# Mutating a nanobody against an Enterococcus faecium toxin

The target was a type II toxin-antitoxin system death-on-curing family toxin from Enterococcus faecium.

Target sequence: MRYLSTKEIIKINAKVILRHSPGEMIGVKDANALDMAVKQPSQAVFNQELYPEVYEKAAILAINLAKKHPFHNGNKRTALVAMLLFLQWIVGNSGLELVDWFFIYFSLHNIYYTK

Starting nanobody, numbered sequentially along the chain: QVQLVESGGGLVQAGGSLRLSCAASGFTSEIIAIYWYRQAPGKEREWVAAIIVIVDAIRYADSVKGRFTISRDNAKNTVYLQMNSLKPEDTAVYYCNVETISPSGSVSSYWGQGTQVTVSA

The two are predicted to dock like this:
Amino acid sequence: MRYLSTKEIIKINAKVILRHSPGEMIGVKDANALDMAVKQPSQAVFNQELYPEVYEKAAILAINLAKKHPFHNGNKRTALVAMLLFLQWIVGNSGLELVDWFFIYFSLHNIYYTK
Amino acid sequence: QVQLVESGGGLVQAGGSLRLSCAASGFTSEIIAIYWYRQAPGKEREWVAAIIVIVDAIRYADSVKGRFTISRDNAKNTVYLQMNSLKPEDTAVYYCNVETISPSGSVSSYWGQGTQVTVSA
């Protein structure tokens, strides 16, 4: 299972703001909320994962990023991009490359579901 | 251990210039972003400028764009804010703020003590 790191999610947030709302402040607002959002998809108790299915992992990642507001700005767009990358339907095994970011950006541009 | 020390503030007439410095020491985690904030009496602290190290981007608040320049000297572990064409509205305490990330992914934020900038008409 390929989980997104905190550093990768911070990069996603910065790039989303630079592209979509370049006048808005970039940065982490709530470091504890960010840490929780990143770690919760892989959380386990008694060696049993709390979110065993990929869609459950993707959902909890997106929910925490969108609702807990770990960033000053761009939380909803960051949540969407992070979820899509985690589901691997664009990237496969290659990780976070610049080309992959352009793919995700175009998907976001055409499909914005949250207000 | 971690220290941020601002300097370079003072009294200056409108139209003048100042350069603020923020000397950083004791950092063992990767620096991911560096900010300047300011706070005028009776107002909330507001963002002024940023170096977003992790994506190599520099940003400014609209109120200072074209007048202020943020820069960094890695050899001296010092961040600068060059402030030109100063206005009375720029009067505030200026703070530097540094964000880091540990190898385990924990994000930490550090603040300096602030330096006073006063711009007389």
């Amino acid at each position: 299972m390929r989980y997104l790191s905190t550093k990768e999610i911070i990069k996603i947030n910065a790039k989303v703001i630079l592209r979509h709302s370049p006048g808005e402040m970039i940065g982490v607002k709530d470091a504890n909320a960010l840490d929780m959002a990143v770690k919760q998809p892989s959380q386990a108790v008694f060696n049993q994962e709390l979110y065993p299915e990929v869609y459950e992992k993707a959902a909890i990642l997106a929910i925490n990023l969108a609702k807990k507001h770990p960033f000053h700005n761009g939380n909803k767009r960051t949540a969407l991009v992070a979820m899509l990358l985690f589901l691997q339907w664009i990237v496969g095994n290659s990780g976070l490359e610049l080309v992959d970011w352009f793919f995700i950006y175009f998907s976001l541009h055409n499909i914005y579901y949250t207000k | 251990q971690v220290q941020l020390v601002e300097s370079g503030g003072g009294l200056v007439q409108a139209g003048g210039s100042l350069r603020l410095s923020c000397a950083a020491s004791g950092f063992t985690s990767e620096i991911i972003a560096i900010y300047w904030y300011r706070q005028a009496p009776g107002k909330e602290r507001e963002w002024v400028a940023a170096i977003i190290v992790i994506v190599d981007a520099i940003r400014y608040a609209d109120s200072v764009k074209g007048r202020f320049t943020i820069s960094r000297d890695n050899a001296k572990n010092t961040v600068y804010l060059q402030m030109n064409s100063l206005k009375p509205e720029d009067t505030a305490v200026y703070y530097c703020n540094v964000e880091t990330i540990s190898p385990s992914g924990s994000v930490s934020s550090y603040w300096g003590q602030g330096t006073q900038v006063t711009v007389s008409a």

All structures and binding outcomes here are computed predictions, with no affinity measurements behind them.

## Trial 1: Tyr35Leu

The starting nanobody was the first template, the best design so far. Its Tyr35, in CDR1, hydrogen bonded to the backbone of target Ile26 and was changed to leucine. The variant was predicted to bind far worse. It could not be placed reliably on the toxin, perhaps because leucine has neither the reach nor the hydroxyl to make that bond.

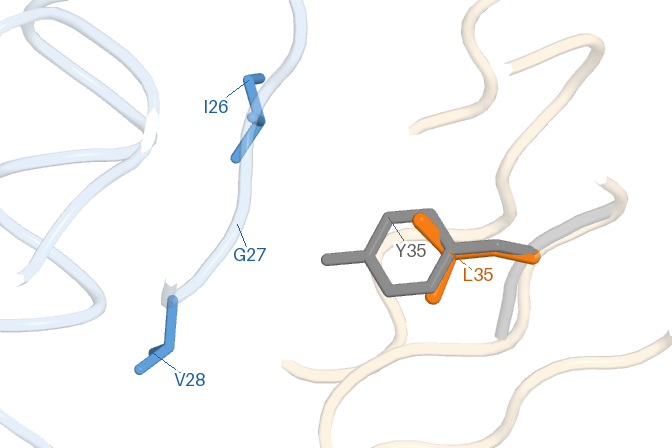
Tyr35Leu overlaid on the template's pose, with the old side chain gray, the new one orange and target Ile26, Gly27 and Val28 blue. Only one of the repeated predictions is pictured each time, with dashes for its possible hydrogen bonds; only those that persist from model to model count as bonds in the text.

## Trial 2: Ile52Tyr

In CDR2, Ile52 lay against target Ile26 and was replaced by tyrosine. Predicted binding improved, and this variant became the template. Tyr52 kept the contact with Ile26 and added a hydrogen bond to its backbone. Tyrosine probably suited this loop because it can cover a hydrophobic side chain while also pairing with the polar main chain.

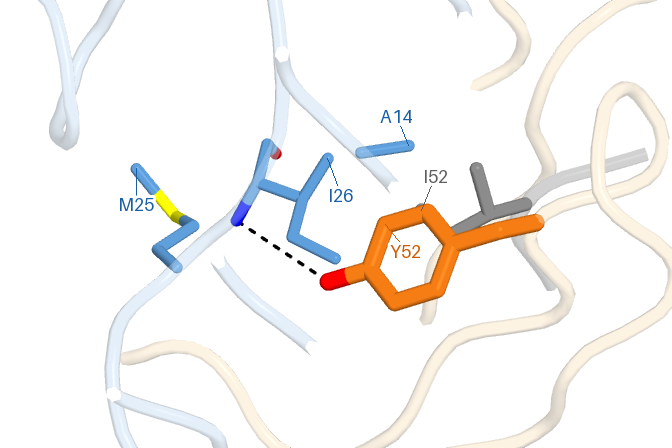
Ile52Tyr with target Ala14, Met25 and Ile26.

## Trial 3: Arg59Phe

Phenylalanine replaced CDR2 residue Arg59, which in this template rested on target Leu18. The prediction was for far worse binding, with no dependable model of the complex. A leucine neighbour might seem to invite an aromatic ring, but the site may need a more flexible or polar side chain.

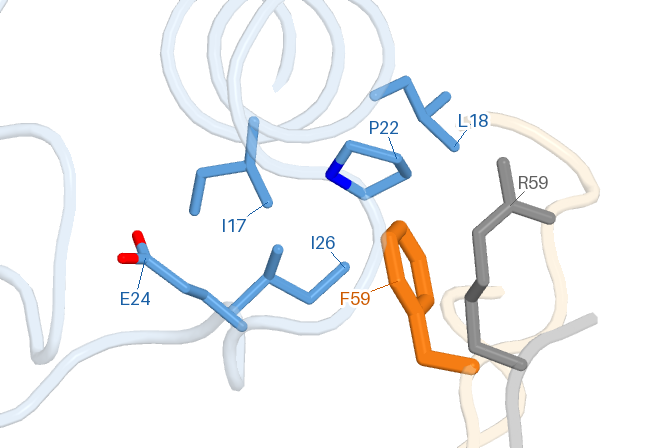
Arg59Phe with target Leu18, Pro22 and Glu24 among the nearby residues.

## Trial 4: Ala57Trp

Ala57, also in CDR2 and touching target Leu18, was enlarged to tryptophan. This nanobody was predicted to bind far worse, and its position on the toxin was uncertain. If a methyl group already reaches Leu18, there may be little room for an indole.

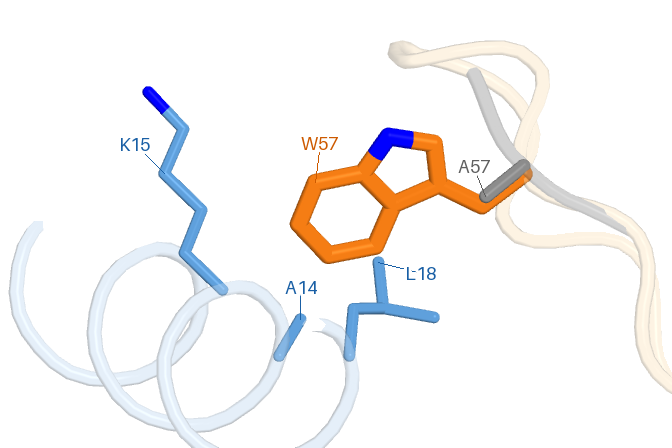
Ala57Trp overlaid on the template's pose, beside target Ala14, Lys15 and Leu18.

## Trial 5: Tyr52Glu and Gly105Lys

Glutamate replaced Tyr52, the hydrogen-bonding and packing partner of target Ile26, while lysine replaced CDR3 residue Gly105, which only grazed target Thr6. Together they made predicted binding far worse and left no convincing binding mode. A carboxylate would cover Ile26 poorly, and lysine might crowd Thr6, but the two effects could not be separated.

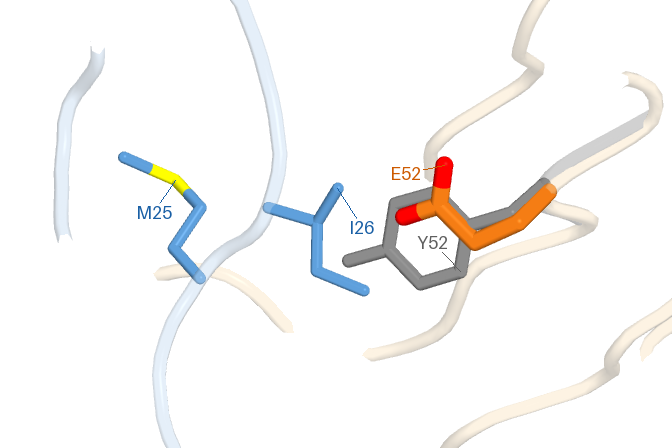
Tyr52Glu with target Met25 and Ile26.

## Trial 6: Tyr52Asp and Val55Leu

Tyr52 gave up its place on target Ile26 to aspartate, and CDR2 residue Val55, seated against target Lys11, Ala14 and Lys15, became leucine. Far worse binding was predicted, without a trustworthy structure. Aspartate is short and charged where the template had a ring, and leucine may overfill the space on the helix. Either could have been responsible.

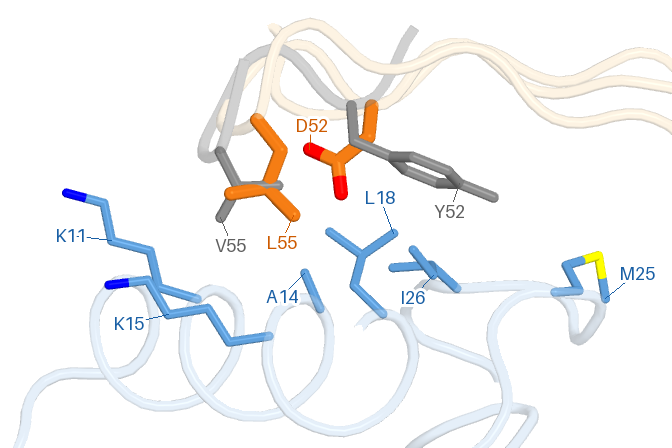
Tyr52Asp and Val55Leu with target Lys11, Ala14, Lys15 and Ile26 among the nearby residues.

## Trial 7: Ala33Phe

Ala33 in CDR1, which had no consistent contact with the toxin, was mutated to phenylalanine. The variant was predicted to bind far better and took over as the template. The ring reached target Ile10 on the helix and Ile26 and Gly27 on the loop. It seems to have filled a hydrophobic gap between the two, where glycine's lack of a side chain would allow a close approach.

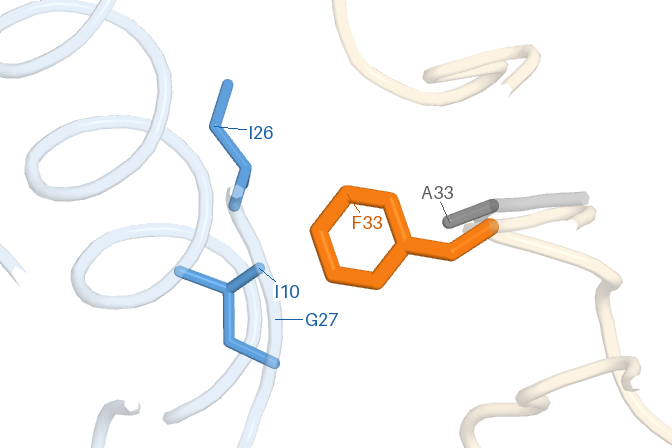
Ala33Phe with target Ile10, Ile26 and Gly27.

## Trial 8: Ile101Leu and Ser106Arg

Two CDR3 residues changed together: Ile101, lying against target Thr6 and Lys7, became leucine, and Ser106, with no regular target partner, became arginine. The pair was predicted to bind better, and both mutations were carried forward in the template.

Leu101 kept the old contacts and also reached target Ile10, while Arg106 hydrogen bonded to target Asn32. Framework residue Trp47 lost its contact with target Met25. Leucine's different branching and arginine's long polar reach could each have helped, and neither was tested alone.

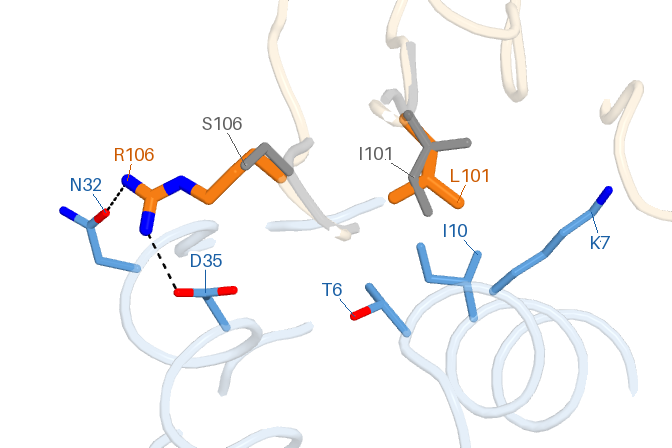
Ile101Leu and Ser106Arg with target Thr6, Lys7, Ile10, Asn32 and Asp35.

## Trial 9: Gly105Tyr and Arg106Trp

Gly105, whose backbone hydrogen bonded to target Thr6 in this template, became tyrosine, and Arg106, bonded to target Asn32, became tryptophan. Predicted binding was far worse, and no reliable complex emerged. Two adjacent rings may have distorted CDR3 or fitted this polar surface badly, though their separate roles were unknown.

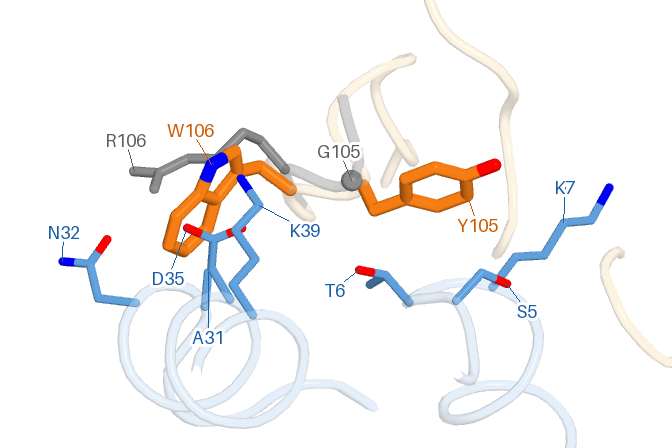
Gly105Tyr and Arg106Trp overlaid on the template's pose, near target Thr6, Asn32, Asp35 and Lys39.

## Trial 10: Ala57Trp

Ala57 still touched target Leu18, and tryptophan was tried there in the updated template. This variant, too, was predicted to bind far worse.

This time the indole could be modelled, against target Leu18, Pro22 and Ile26, and binder Tyr35 gained contact with target Met25. However, binder Arg59 came away from Leu18, and binder Ile32 from target Ile10. The large ring apparently found its contacts at the expense of the surrounding fit.

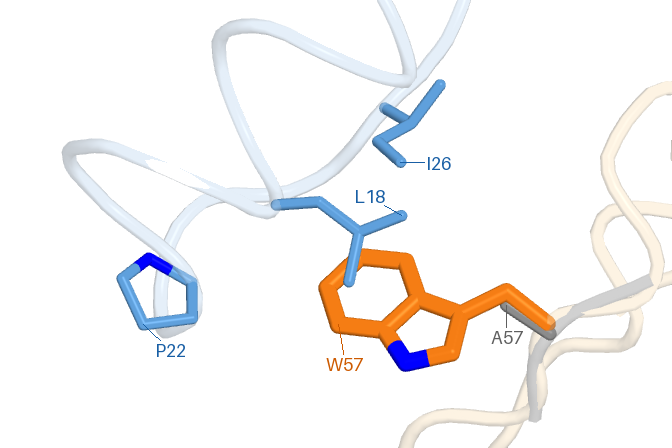
Ala57Trp with target Leu18, Pro22 and Ile26.

## Trial 11: Arg59Gln

Glutamine took the place of Arg59, which leaned on target Leu18. Predicted binding was essentially unchanged, so the template kept its arginine. Gln59 exchanged the Leu18 contact for hydrogen bonds to the backbone of target Pro22 and Glu24, and binder Tyr35 and Trp47 both picked up target Met25. Set beside the phenylalanine trial, this suggested that a flexible polar chain mattered more here than positive charge.

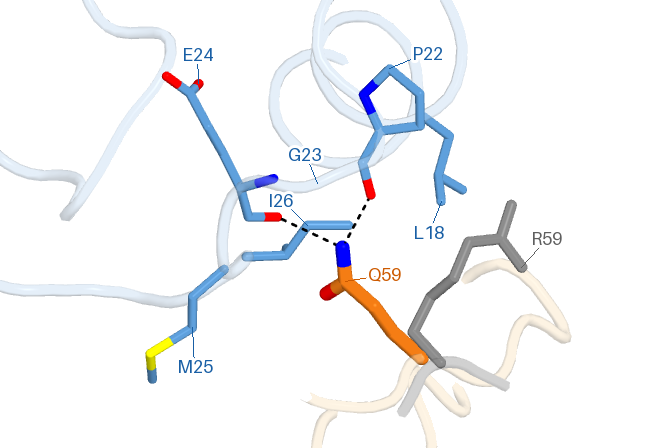
Arg59Gln with target Leu18 and the loop from Pro22 to Ile26.

## Trial 12: Phe33Val

Phe33, in contact with target Ile10, Ile26 and Gly27, was reduced to valine. The smaller residue gave far worse predicted binding. Like the original alanine, Val33 made no lasting contact, and neighbouring Ile32 also lost target Ile10. Binder Arg59 gained packing against target Pro22 and a hydrogen bond to its backbone, which evidently did not compensate. Position 33 seemed to need reach as well as hydrophobicity.

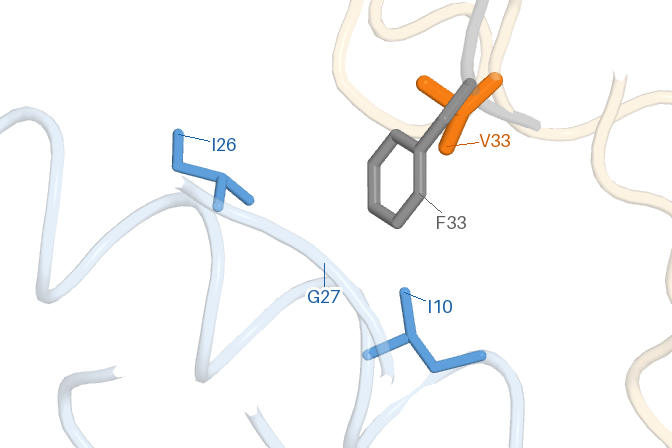
Phe33Val with target Ile10, Ile26 and Gly27.

## Trial 13: Glu99Asp

Glu99 in CDR3, only lightly touching target Gly27 and Val28, was shortened to aspartate. The nanobody was then predicted to bind far worse, with no well-defined placement. Such faint contacts did not explain so large an effect from one methylene. The glutamate may have helped to organize the binder's own loops.

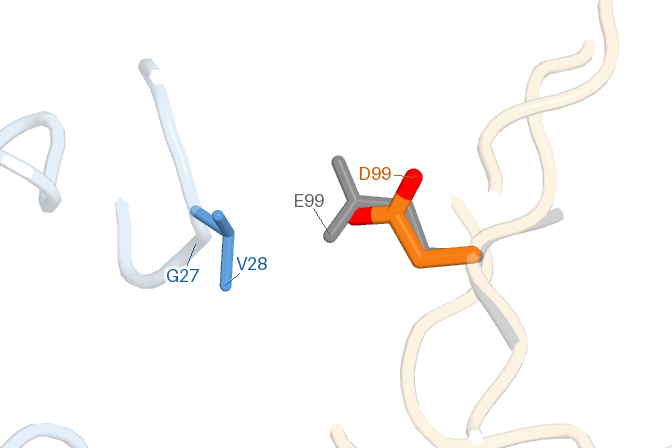
Glu99Asp with target Gly27 and Val28.

## Trial 14: Tyr35Ser

Serine was substituted for Tyr35, which still hydrogen bonded to the backbone of target Ile26. Binding was predicted to be far worse, and the complex could not be modelled with confidence. Serine retains a hydroxyl but holds it much closer to the main chain. With the leucine result, this implied that the site needed tyrosine's ring, its long-reaching hydroxyl, or both.

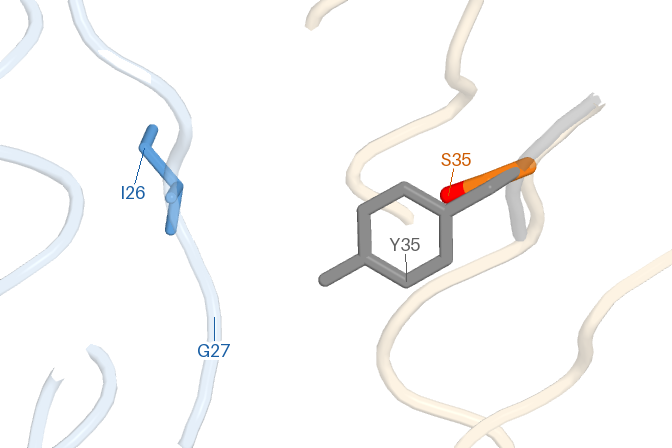
Tyr35Ser overlaid on the template's pose, beside target Ile26 and Gly27.

## Trial 15: Tyr52Ile

Tyr52, packed against target Ile26 and bonded to its backbone, was returned to the original isoleucine. The reversion was predicted to bind far worse and yielded no credible binding mode. Its direction agreed with trial 2 and supported a role for the hydrogen bond. The contacts did not explain its severity, since the starting nanobody had formed an interface with Ile52.

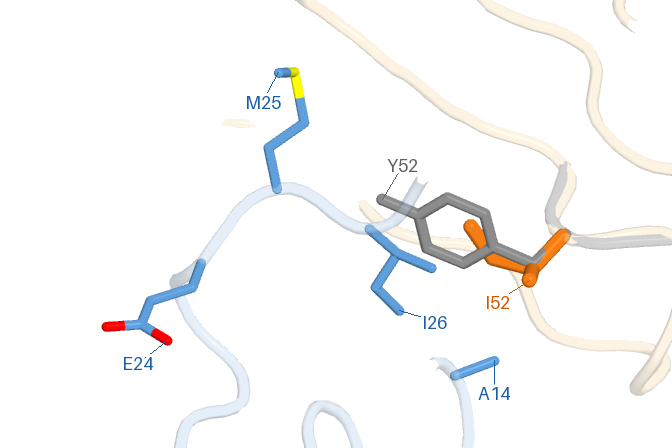
Tyr52Ile with target Ala14, Glu24, Met25 and Ile26.

## Trial 16: Tyr52Val and Ser104Gly

Valine replaced Tyr52 at its site on target Ile26, and glycine replaced CDR3 residue Ser104, which just brushed target Asp35 and Lys39. For this combination, predicted binding was far worse.

Val52 still touched Ile26 but made no hydrogen bond, and Gly104 remained as peripheral as the serine. Binder Ile32 lost target Ile10, while Tyr35 and Trp47 gained target Met25. Losing the tyrosine was a plausible cause, given trial 15, although glycine might also have loosened CDR3.

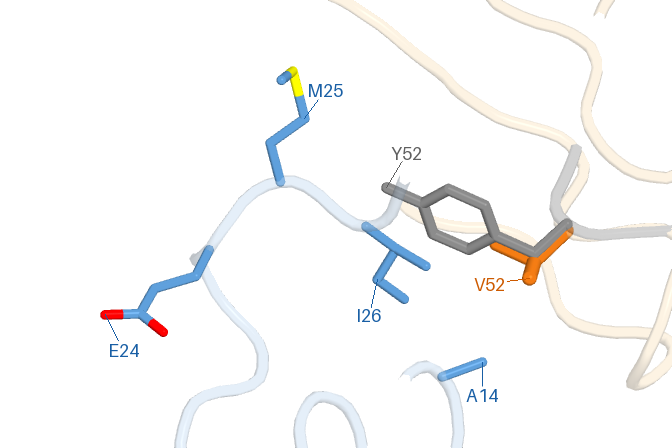
Tyr52Val with target Ala14, Glu24, Met25 and Ile26.

## Trial 17: Arg59Pro and Gly105Arg

Arg59, against target Leu18, became proline, and Gly105, bonded through its backbone to target Thr6, became arginine. The double mutant was predicted to bind far worse. Pro59 had no stable contact with the toxin. Arg105 lay against Thr6 without the hydrogen bond and brought its positive charge close to target Lys39. Repulsion, lost contacts and backbone strain from proline could all have contributed.

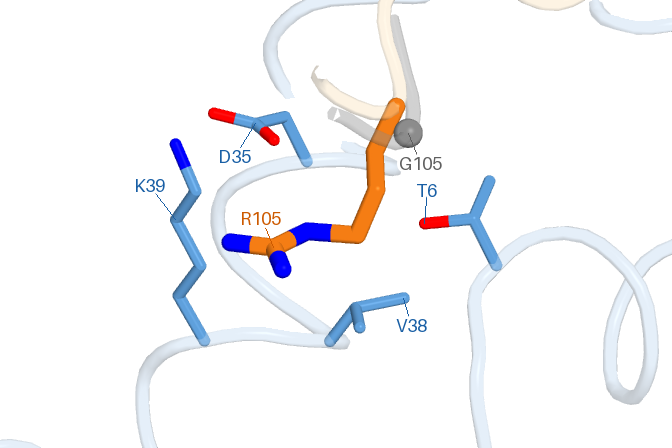
Gly105Arg with target Thr6, Asp35, Val38 and Lys39.

## Trial 18: Val107Glu

Val107 in CDR3, resting against target Val28, was changed to glutamate. The result was far worse predicted binding and an unresolved placement on the toxin. The likely cost was putting a carboxylate, which needs water or polar partners, against a hydrophobic surface.

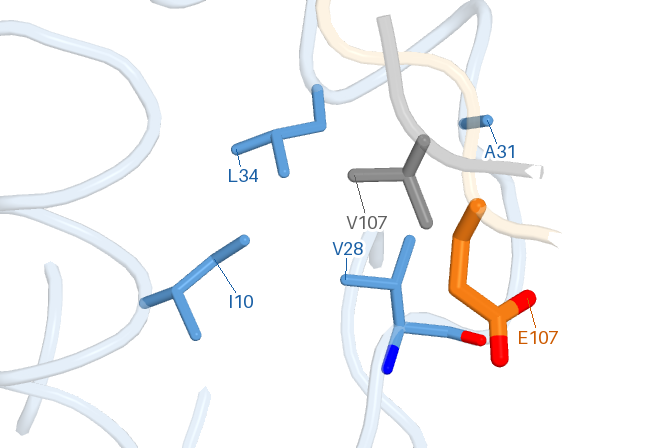
Val107Glu with target Ile10, Val28, Ala31 and Leu34.

## The final design

The best design was the template from trial 8, carrying Ala33Phe, Ile52Tyr, Ile101Leu and Ser106Arg. It was predicted to bind far better than the starting nanobody, with a confidently modelled interface.

Final sequence: QVQLVESGGGLVQAGGSLRLSCAASGFTSEIIFIYWYRQAPGKEREWVAAIYVIVDAIRYADSVKGRFTISRDNAKNTVYLQMNSLKPEDTAVYYCNVETLSPSGRVSSYWGQGTQVTVSA

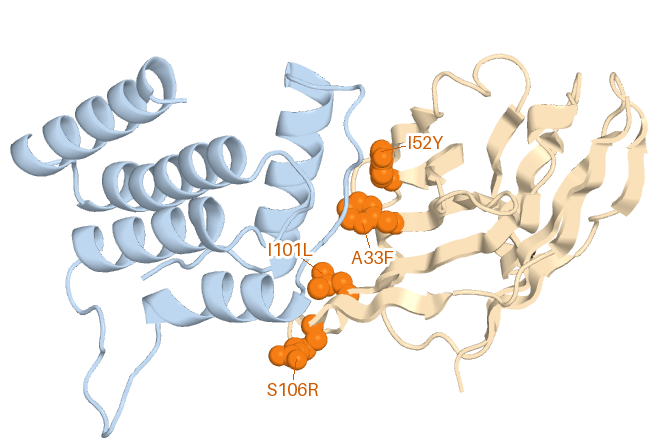
The whole final complex, with the target pale blue, the binder pale orange and the side chains that differ from the start as orange spheres.

## What this target wants from a binder

The predictions favored aromatic side chains around target Ile10, Ile26 and Gly27. Binder Phe33 spanned that patch, and Tyr35 and Tyr52 each hydrogen bonded to the Ile26 backbone. Single changes to smaller residues at any of the three made predicted binding far worse.

Aliphatic residues covered the neighbouring surface, with binder Ile32, Ile54 and Leu101 around target Ile10, Val55 at Ala14, Ala57 at Leu18 and Val107 at Val28. The predictions favored keeping position 57 small and 107 nonpolar. Position 59 accepted a flexible polar chain, either arginine or glutamine.

The best model also held a salt bridge from binder Glu30 to target Lys7, which was never varied, and hydrogen bonds from the Gly105 backbone to target Thr6 and from Arg106 to target Asn32. Glycine looked the safest choice at 105, though it was only replaced alongside other mutations.

The predictions argued against tryptophan at 57, phenylalanine at 59, aspartate at 99 and glutamate at 107. On weaker evidence from paired mutations, they also disfavored acidic residues at 52 and positive charge near target Lys39.